# An antibody Fv at the helix and loop of a DUF7736 domain

The surface that this antibody covers on its target, a DUF7736 domain-containing protein, runs from the end of one helix through a short loop into the next helical turn, with a further helix at its edge. It offers exposed backbone, several charged side chains and a few leucines. None of the binders described here has been made or assayed, and their structures and binding effects are all predictions.

Target: MTKLNQQQCIILTGFTGILHGEFEWFHTDLETRLGREVQTSELGYPEFMEQCKALYEEDFNALMPD

Starting Fv: VH: EVQLQESGPGLVQPSQSLSITCTVSGFSLSKFGVHWVRQSPGKGLEWLGVIIADGIPNYNAAFISRLSISKDNSKSQVFFKMNSLQTNDTAIYFCVRTEYGPKRLDYWGQGTLVTVSA VL: DVLMTQTPLSLPVSLGDQASISCRSSQTLLNDFGKSSLEWYLQKPGQSPKLLIYKASNRASGVPDRFSGSGSGTDFTLKISRVEAADLGVYYCFQSLYQPMTFGGGTKLEIK

Structure prediction before any mutation:
Amino acid sequence: MTKLNQQQCIILTGFTGILHGEFEWFHTDLETRLGREVQTSELGYPEFMEQCKALYEEDFNALMPD
Amino acid sequence: EVQLQESGPGLVQPSQSLSITCTVSGFSLSKFGVHWVRQSPGKGLEWLGVIIADGIPNYNAAFISRLSISKDNSKSQVFFKMNSLQTNDTAIYFCVRTEYGPKRLDYWGQGTLVTVSA
Amino acid sequence: DVLMTQTPLSLPVSLGDQASISCRSSQTLLNDFGKSSLEWYLQKPGQSPKLLIYKASNRASGVPDRFSGSGSGTDFTLKISRVEAADLGVYYCFQSLYQPMTFGGGTKLEIK
């Protein structure tokens, strides 16, 4: 069974809210998509995590079978 | 090769609206935010706002009442609109992308000069 | 808004000199990870700004090691150990921690 690659881990973390792989991978990608720094305290807010889900939803759907 | 290029009207009369199109290549608008910055003699460099990857804009509060940023991912275009221009809005307007990761505002368009004059 | 104050406004030098530019922020730029969200840009005449330094002290790709950034929190310095003609232009500091993101007023490095 092949392990998930870094990009797949980032997408899964953003969409599910459950950490896959390294936090730094997700944090870096999230800051890039948002165009700003993201403080760790923001990740404790459910409303922010719903925004993250939306940011990654298209990429998550692209991972899924047709 | 990441590229951004602004296209604007050049000359605008006071009280009219400004529309600028930023055309991008070498990256996906679905994965990067795009920033707008202007440069004027009176105020230097000013950050105006950003449109984030999912299409939500965040504006500098000083401009929020007259600024609208939108995009079309399929056309690789970001649209900047600012209403009620005055002469002190004369500036070079840039669209800008960050580098991936911790770097900030690393890829700048060449800028488009907008002059607000009667 | 975070005020970014640069000094000096103009810095005349001879080629080969060391140059030092100061930037002070009205609020700490130290983030949750212990890094200062402070960038330095150089804008040469007729060009867009180019990133030199990020997170106060890290050189961007392709930036010569004669450029060095230092400082933390609210006080930052950019040093150029041996000024070359290609280094002339206007230097800006920039904070990216708070929105609106804000620039310093600029420091013009020019030949005396």

Binder residues are marked HC (heavy chain) or LC (light chain), and unmarked residues belong to the target. Numbering is sequential along each chain and follows no antibody scheme.

Initially, the HC loops hold the helix end, from Thr28 to Gly35, while the LC loops meet Arg36 to Thr40. Both chains converge on Glu37. Each trial mutates the template, meaning the best design so far, and is compared with it.

## The rim of the site and the charges around Glu37

For the HC Asp54Leu variant, the predicted strength of binding persists. The aspartate, in CDR-H2, rests against Leu55, and leucine keeps that contact while also reaching Ala54. A nonpolar side chain seems well matched to these neighbours, yet the extra contact brings no clear advantage, and the template stays as it is.

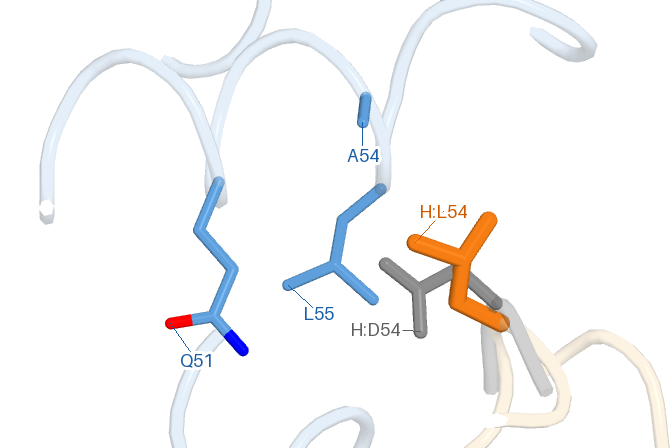
HC Asp54Leu is shown beside Gln51, Ala54 and Leu55, with the old side chain in gray, the new one in orange and target residues in blue. Here and below, any dashes link polar atoms that lie close in one sampled model; only those that persist from model to model count as bonds in the text.

In this binder, HC Ser30Ala + LC Lys55Asp is predicted to reduce binding. HC Ser30 only grazes Arg33, whereas LC Lys55, in CDR-L2, forms a salt bridge with Glu37. The variant cannot be placed reliably on the target and is dropped. Turning an attraction into a likely repulsion is the more plausible cause, although the mutations are not separated.

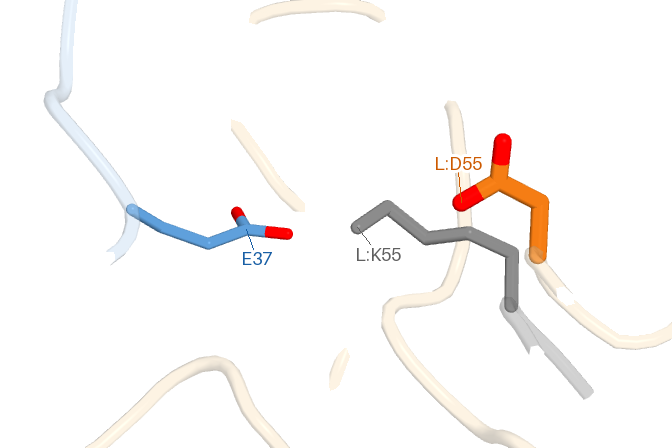
LC Lys55Asp is shown with Glu37.

If the binder is given HC Ser30Asn, it is expected to bind the target about as well as before. Like serine, asparagine brushes Arg33, and it also comes just within reach of Glu58. Such glancing contacts suggest that this CDR-H1 position contributes little. The serine is retained.

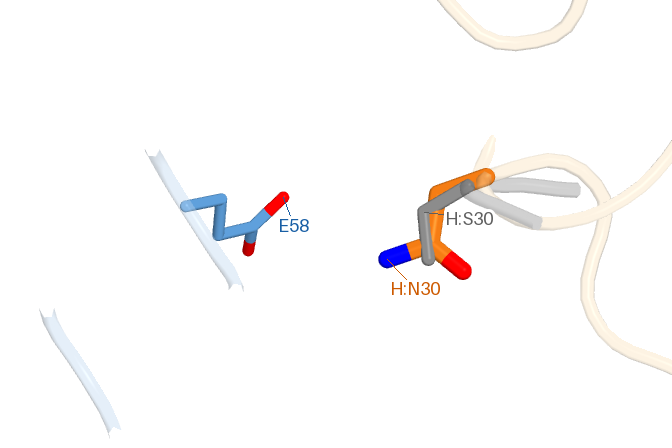
HC Ser30Asn is shown with Glu58.

## The heavy chain at the helix end

For the HC Gly33Asn + HC Arg104Asn variant, the computed strength of binding shrinks sharply, and the pair is discarded. In the template, HC Gly33 hydrogen bonds to Thr32, backbone to backbone, and HC Arg104 makes salt bridges with Glu31 and Glu37. The variant has no dependable binding mode. An added side chain could obstruct the close approach of the backbones, and neutral asparagine cannot replace the arginine's charge; either change could be responsible.

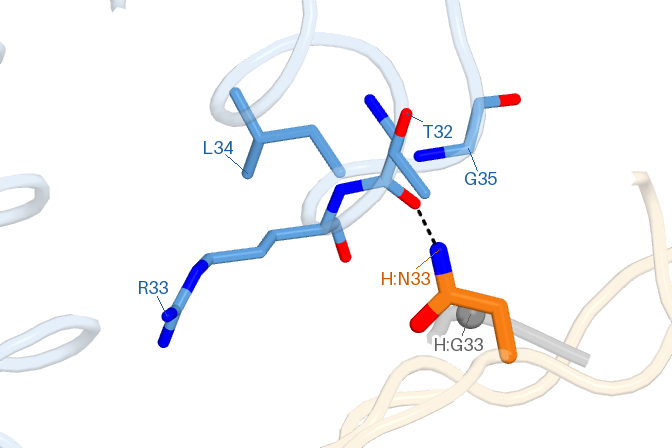
HC Gly33Asn is shown with Thr32, Arg33, Leu34 and Gly35.

In this binder, HC Thr98Ile boosts predicted binding and is carried forward. The threonine, at the base of CDR-H3, has no lasting contact with the target, and isoleucine only skims Thr32. The larger change is at HC Tyr100, which leaves Thr28 and Asp29, settles against Glu31 and Gly35, and hydrogen bonds to Thr32 through its backbone. Isoleucine may therefore act indirectly, by reseating the loop over the helix end.

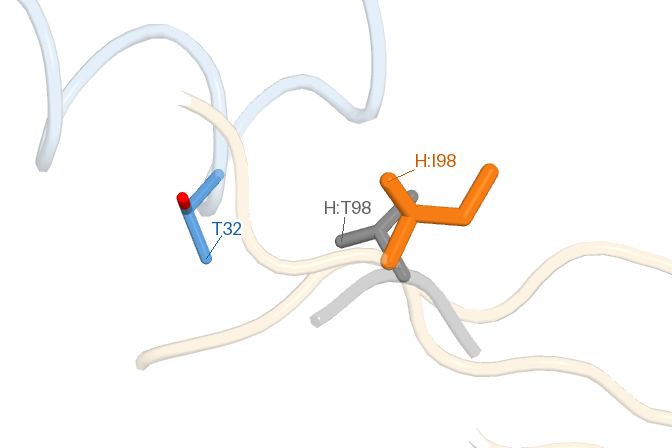
HC Thr98Ile is shown with Thr32.

If the binder is given HC Tyr100Arg, it is expected to bind the target far worse. The tyrosine lies across Glu31, Thr32, Gly35 and Arg36, but arginine retains only the contact with Glu31 and loses the backbone hydrogen bond to Thr32. LC Leu97 gains contact with Glu37, without making up the loss. Despite the nearby acids, a flexible cation appears to be a poor substitute for a broad ring, and tyrosine stays.

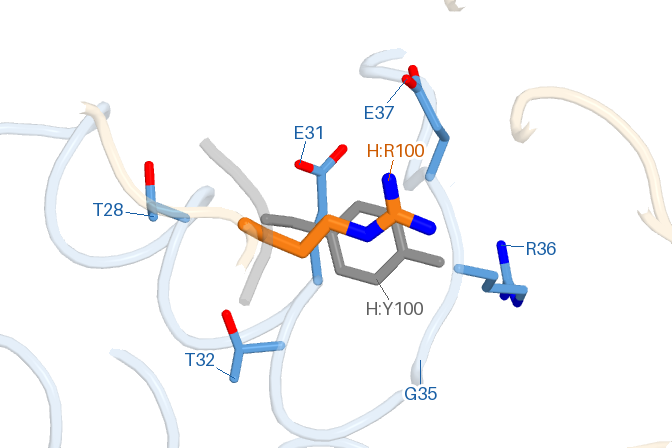
HC Tyr100Arg is shown with Thr28, Glu31, Thr32, Gly35, Arg36 and Glu37.

For the HC Asp54Asn variant, the predicted strength of binding grows, and it becomes the template. Asparagine leans on Leu55 as aspartate does, while across the interface LC Asp32 gains a hydrogen bond to Ser41. Shedding a charge beside a leucine may help, but that cannot be the whole explanation, since leucine, also uncharged, brings no gain here. A small polar amide may simply fit the loop better.

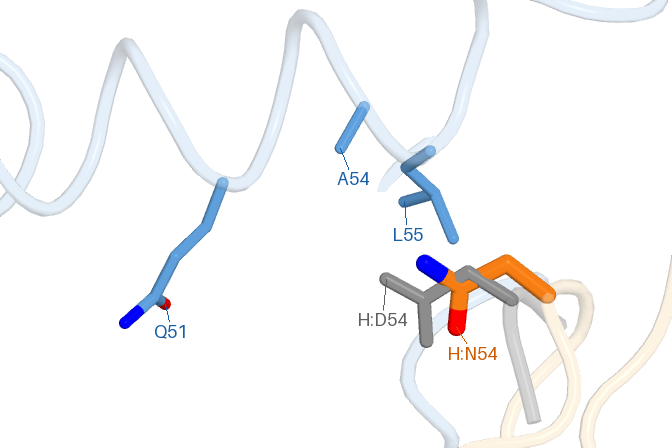
HC Asp54Asn is shown with Gln51, Ala54 and Leu55.

In this binder, HC Ile52Thr is predicted to boost binding and is also kept. Both residues sit against Leu34, and with threonine in place HC Pro102 makes a new contact with Glu24. Threonine preserves the branched shape in a smaller, more polar form, which might let the HC settle differently, but the local contacts do not explain the gain.

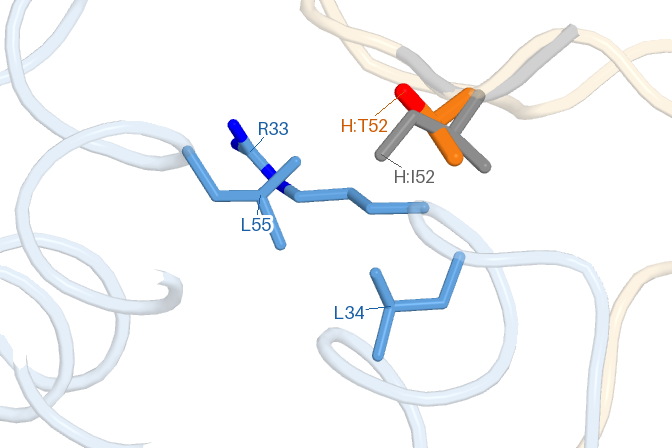
HC Ile52Thr is shown with Arg33, Leu34 and Leu55.

## Contacts of CDR-L1 and the heavy-chain loops

If the binder is given LC Phe33Met, it is expected to bind the target much as before. Methionine takes over the ring's contacts with His27 and Thr40, so aromaticity seems unnecessary at this CDR-L1 position. LC Glu39 also comes close to the similarly charged Glu37. The template is unchanged.

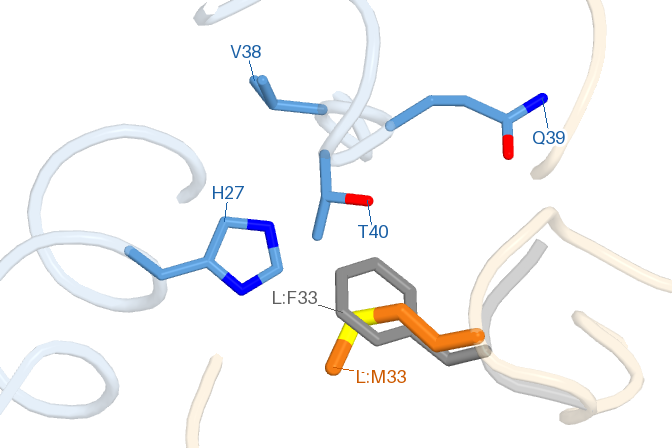
LC Phe33Met is shown with His27, Val38, Gln39 and Thr40.

For the HC Ala53Tyr variant, the modelled strength of binding falls steeply. The alanine, in CDR-H2, nestles against Arg33 and shares a backbone hydrogen bond with it. With tyrosine, no convincing arrangement of the complex emerges. Backbone pairing requires a close approach, which the bulky ring probably prevents, and alanine is retained.

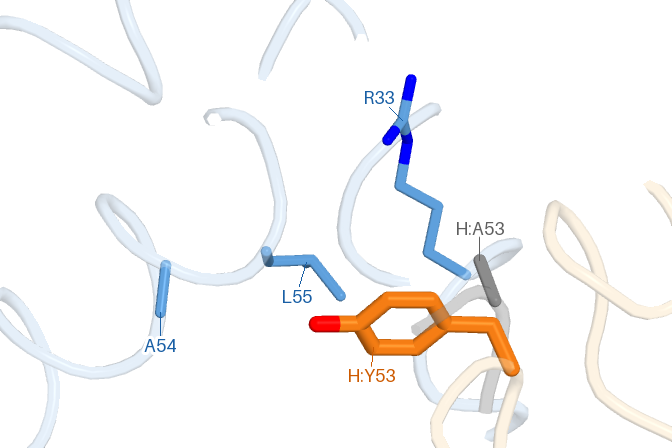
HC Ala53Tyr is shown with Arg33, Ala54 and Leu55.

In this binder, HC Ile98Gln + LC Phe33Leu greatly reduces predicted binding and is set aside. Glutamine presses against Thr32 and Gly35, where isoleucine only skims Thr32, while leucine keeps Thr40 but loses His27. HC Tyr100 swings back to Asp29, giving up Glu31 and its hydrogen bonds to Thr32 and Gly35, and HC Gly101 bonds to Thr32 instead. This resembles the starting arrangement and suggests that glutamine displaces the tyrosine, though the LC mutation may share the blame.

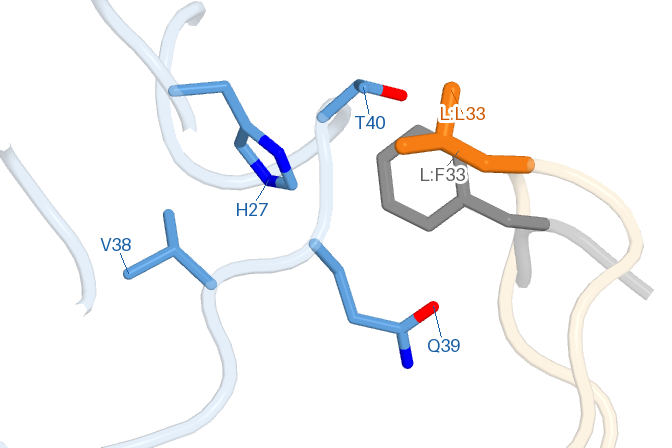
LC Phe33Leu is shown with His27, Val38, Gln39 and Thr40.

If the binder is given LC Asn31Thr, it is expected to bind the target worse. The asparagine hydrogen bonds to Glu37, whereas the shorter threonine makes only faint contact with Glu37 and Gln39. The LC Lys55 salt bridge disappears too, and LC Glu39 approaches Glu37, although LC Phe33 gains contact with Phe23. The polar network around the glutamate appears to be disturbed, and asparagine stays.

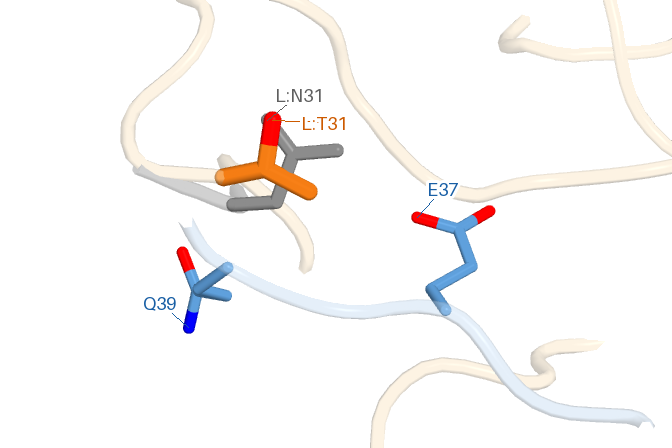
LC Asn31Thr is shown with Glu37 and Gln39.

For the HC Tyr100Asp variant, the predicted strength of binding shrinks drastically, and the mutation is rejected. By now the tyrosine spans Glu31, Thr32 and Gly35 to Glu37. Aspartate gives up this coverage and places a negative charge near Glu31 and Glu37. The backbone bond between HC Gly33 and Arg33 is also lost, as is the HC Pro102 contact with Glu24. Since arginine fares badly too, the missing ring is the likely common cause, with repulsion an added burden here.

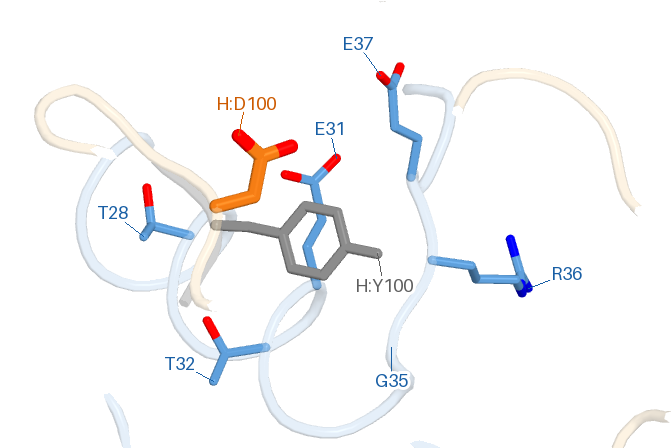
HC Tyr100Asp is shown with Thr28, Glu31, Thr32, Gly35, Arg36 and Glu37.

## The light chain along Glu37 to Ser41

In this binder, LC Asp32Glu does not appreciably alter predicted binding. Glutamate still touches Gln39 and hydrogen bonds to the side chain and backbone of Thr40, but the backbone bond to Gln39 is lost. HC Tyr100 also releases its bond to Gly35, and HC Pro102 leaves Glu24. Preserving the carboxylate seems sufficient despite the extra length, and the template keeps its aspartate.

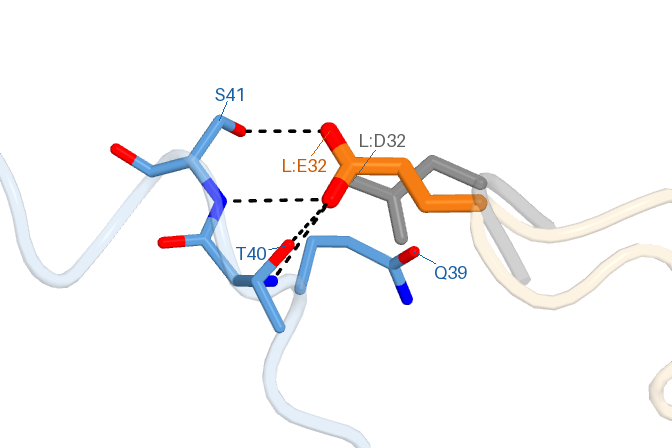
LC Asp32Glu is shown with Gln39, Thr40 and Ser41.

If the binder is given LC Phe33Met + LC Ser96Gly, it is expected to bind the target better, and the pair enters the template. Methionine now touches Thr40 but not His27, while glycine, like serine, only grazes Glu37. HC Tyr100 gains a hydrogen bond to the Arg36 backbone, and LC Leu97 meets Gln39. Against this, LC Asn31 loses its bond to Glu37, HC Pro102 leaves Glu24, and LC Glu39 nears Glu37. Because methionine alone makes little difference, the gain probably comes from glycine or from the combination, perhaps through added room in CDR-L3.

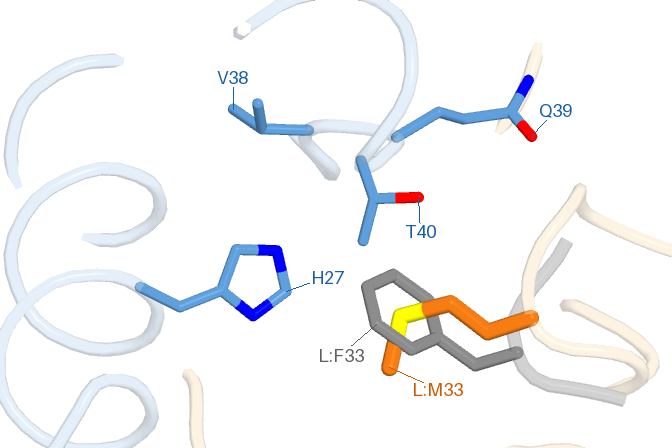
LC Phe33Met is shown with His27, Val38, Gln39 and Thr40.

For the LC Asp32Ser variant, the computed strength of binding shrinks. In the template, aspartate hydrogen bonds to the side chains and backbones of Thr40 and Ser41. Serine keeps the Thr40 backbone and adds a bond to Gln39, but loses Ser41 and the Thr40 hydroxyl. LC Asn31 regains Glu37, while the new contacts of HC Tyr100 and LC Leu97 lapse. A hydroxyl apparently cannot hold this helical turn as a carboxylate does, so aspartate remains.

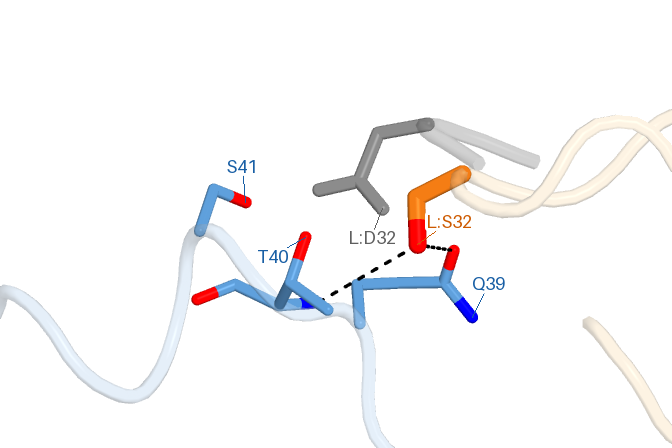
LC Asp32Ser is shown with Gln39, Thr40 and Ser41.

In this binder, LC Asp32Trp is predicted to reduce binding severely and is discarded. The indole merely lies against Thr40, with none of the aspartate's hydrogen bonds. LC Met33 loses Thr40, LC Leu97 loses Gln39, and HC Tyr100 loses its bond to Arg36. A large ring with no good hydrogen-bond acceptor probably both leaves the site unsatisfied and pushes its neighbours away.

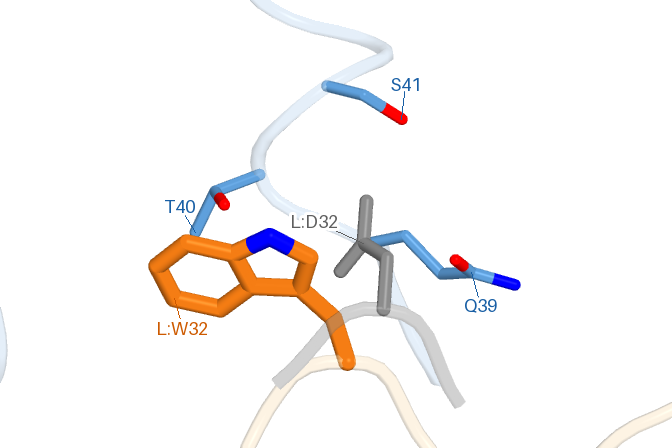
LC Asp32Trp is shown with Gln39, Thr40 and Ser41.

## CDR-H1 at Thr32 and CDR-L1 at Glu37

If the binder is given HC Phe32Pro + LC Ser37Asp, it is expected to bind the target worse. Proline trades the ring's firm contact with Thr32 for slight contact with Thr32 and Arg33. Aspartate replaces the serine's hydrogen bond to Glu37 with a meeting of like charges, although HC Arg104 regains a salt bridge to that glutamate. Either mutation could account for the decline, and neither is kept.

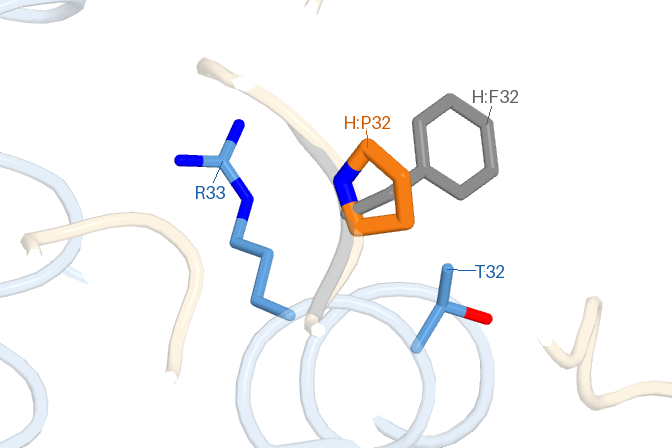
HC Phe32Pro is shown with Thr32 and Arg33.

## The interface as a whole

The best design carries HC Ile52Thr + HC Asp54Asn + HC Thr98Ile + LC Phe33Met + LC Ser96Gly. It is predicted to bind far better than the starting Fv, and its interface is modelled with confidence.

Final Fv: VH: EVQLQESGPGLVQPSQSLSITCTVSGFSLSKFGVHWVRQSPGKGLEWLGVITANGIPNYNAAFISRLSISKDNSKSQVFFKMNSLQTNDTAIYFCVRIEYGPKRLDYWGQGTLVTVSA VL: DVLMTQTPLSLPVSLGDQASISCRSSQTLLNDMGKSSLEWYLQKPGQSPKLLIYKASNRASGVPDRFSGSGSGTDFTLKISRVEAADLGVYYCFQGLYQPMTFGGGTKLEIK

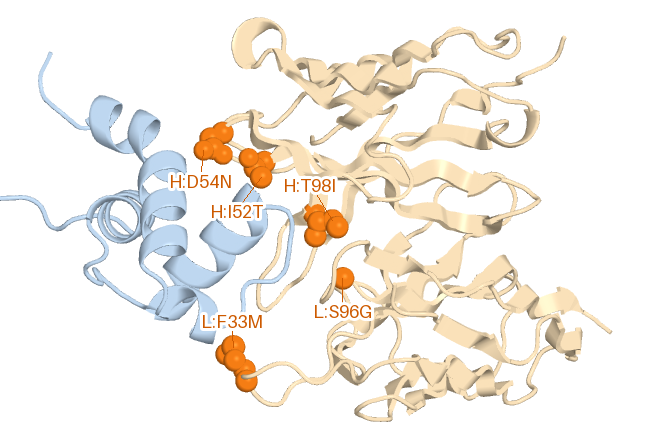
The whole final complex is shown with the target in pale blue, the binder in pale orange and the side chains that differ from the start as orange spheres.

The predictions favor a binder that closely follows the target's backbone from Thr32 to Ser41. At the helix end, they favor small residues at HC 33 and HC 53 for backbone pairing, and a tyrosine at HC 100 lying across Glu31 to Glu37, with isoleucine nearby at HC 98. Threonine at HC 52 and asparagine at HC 54 suit the edge formed by Leu34 and Leu55.

On the LC side, they favor a carboxylate at LC 32 facing Thr40 and Ser41, asparagine at LC 31, and methionine at LC 33 together with glycine at LC 96. Glu37 appears best served by a hydrogen-bond donor and a positive charge, as at LC Ser37 and LC Lys55, although that evidence comes from paired mutations. The changes to avoid are bulk where the backbones meet, either charge in place of the tyrosine ring, loss of the LC 32 carboxylate and, probably, further acids directed at Glu37.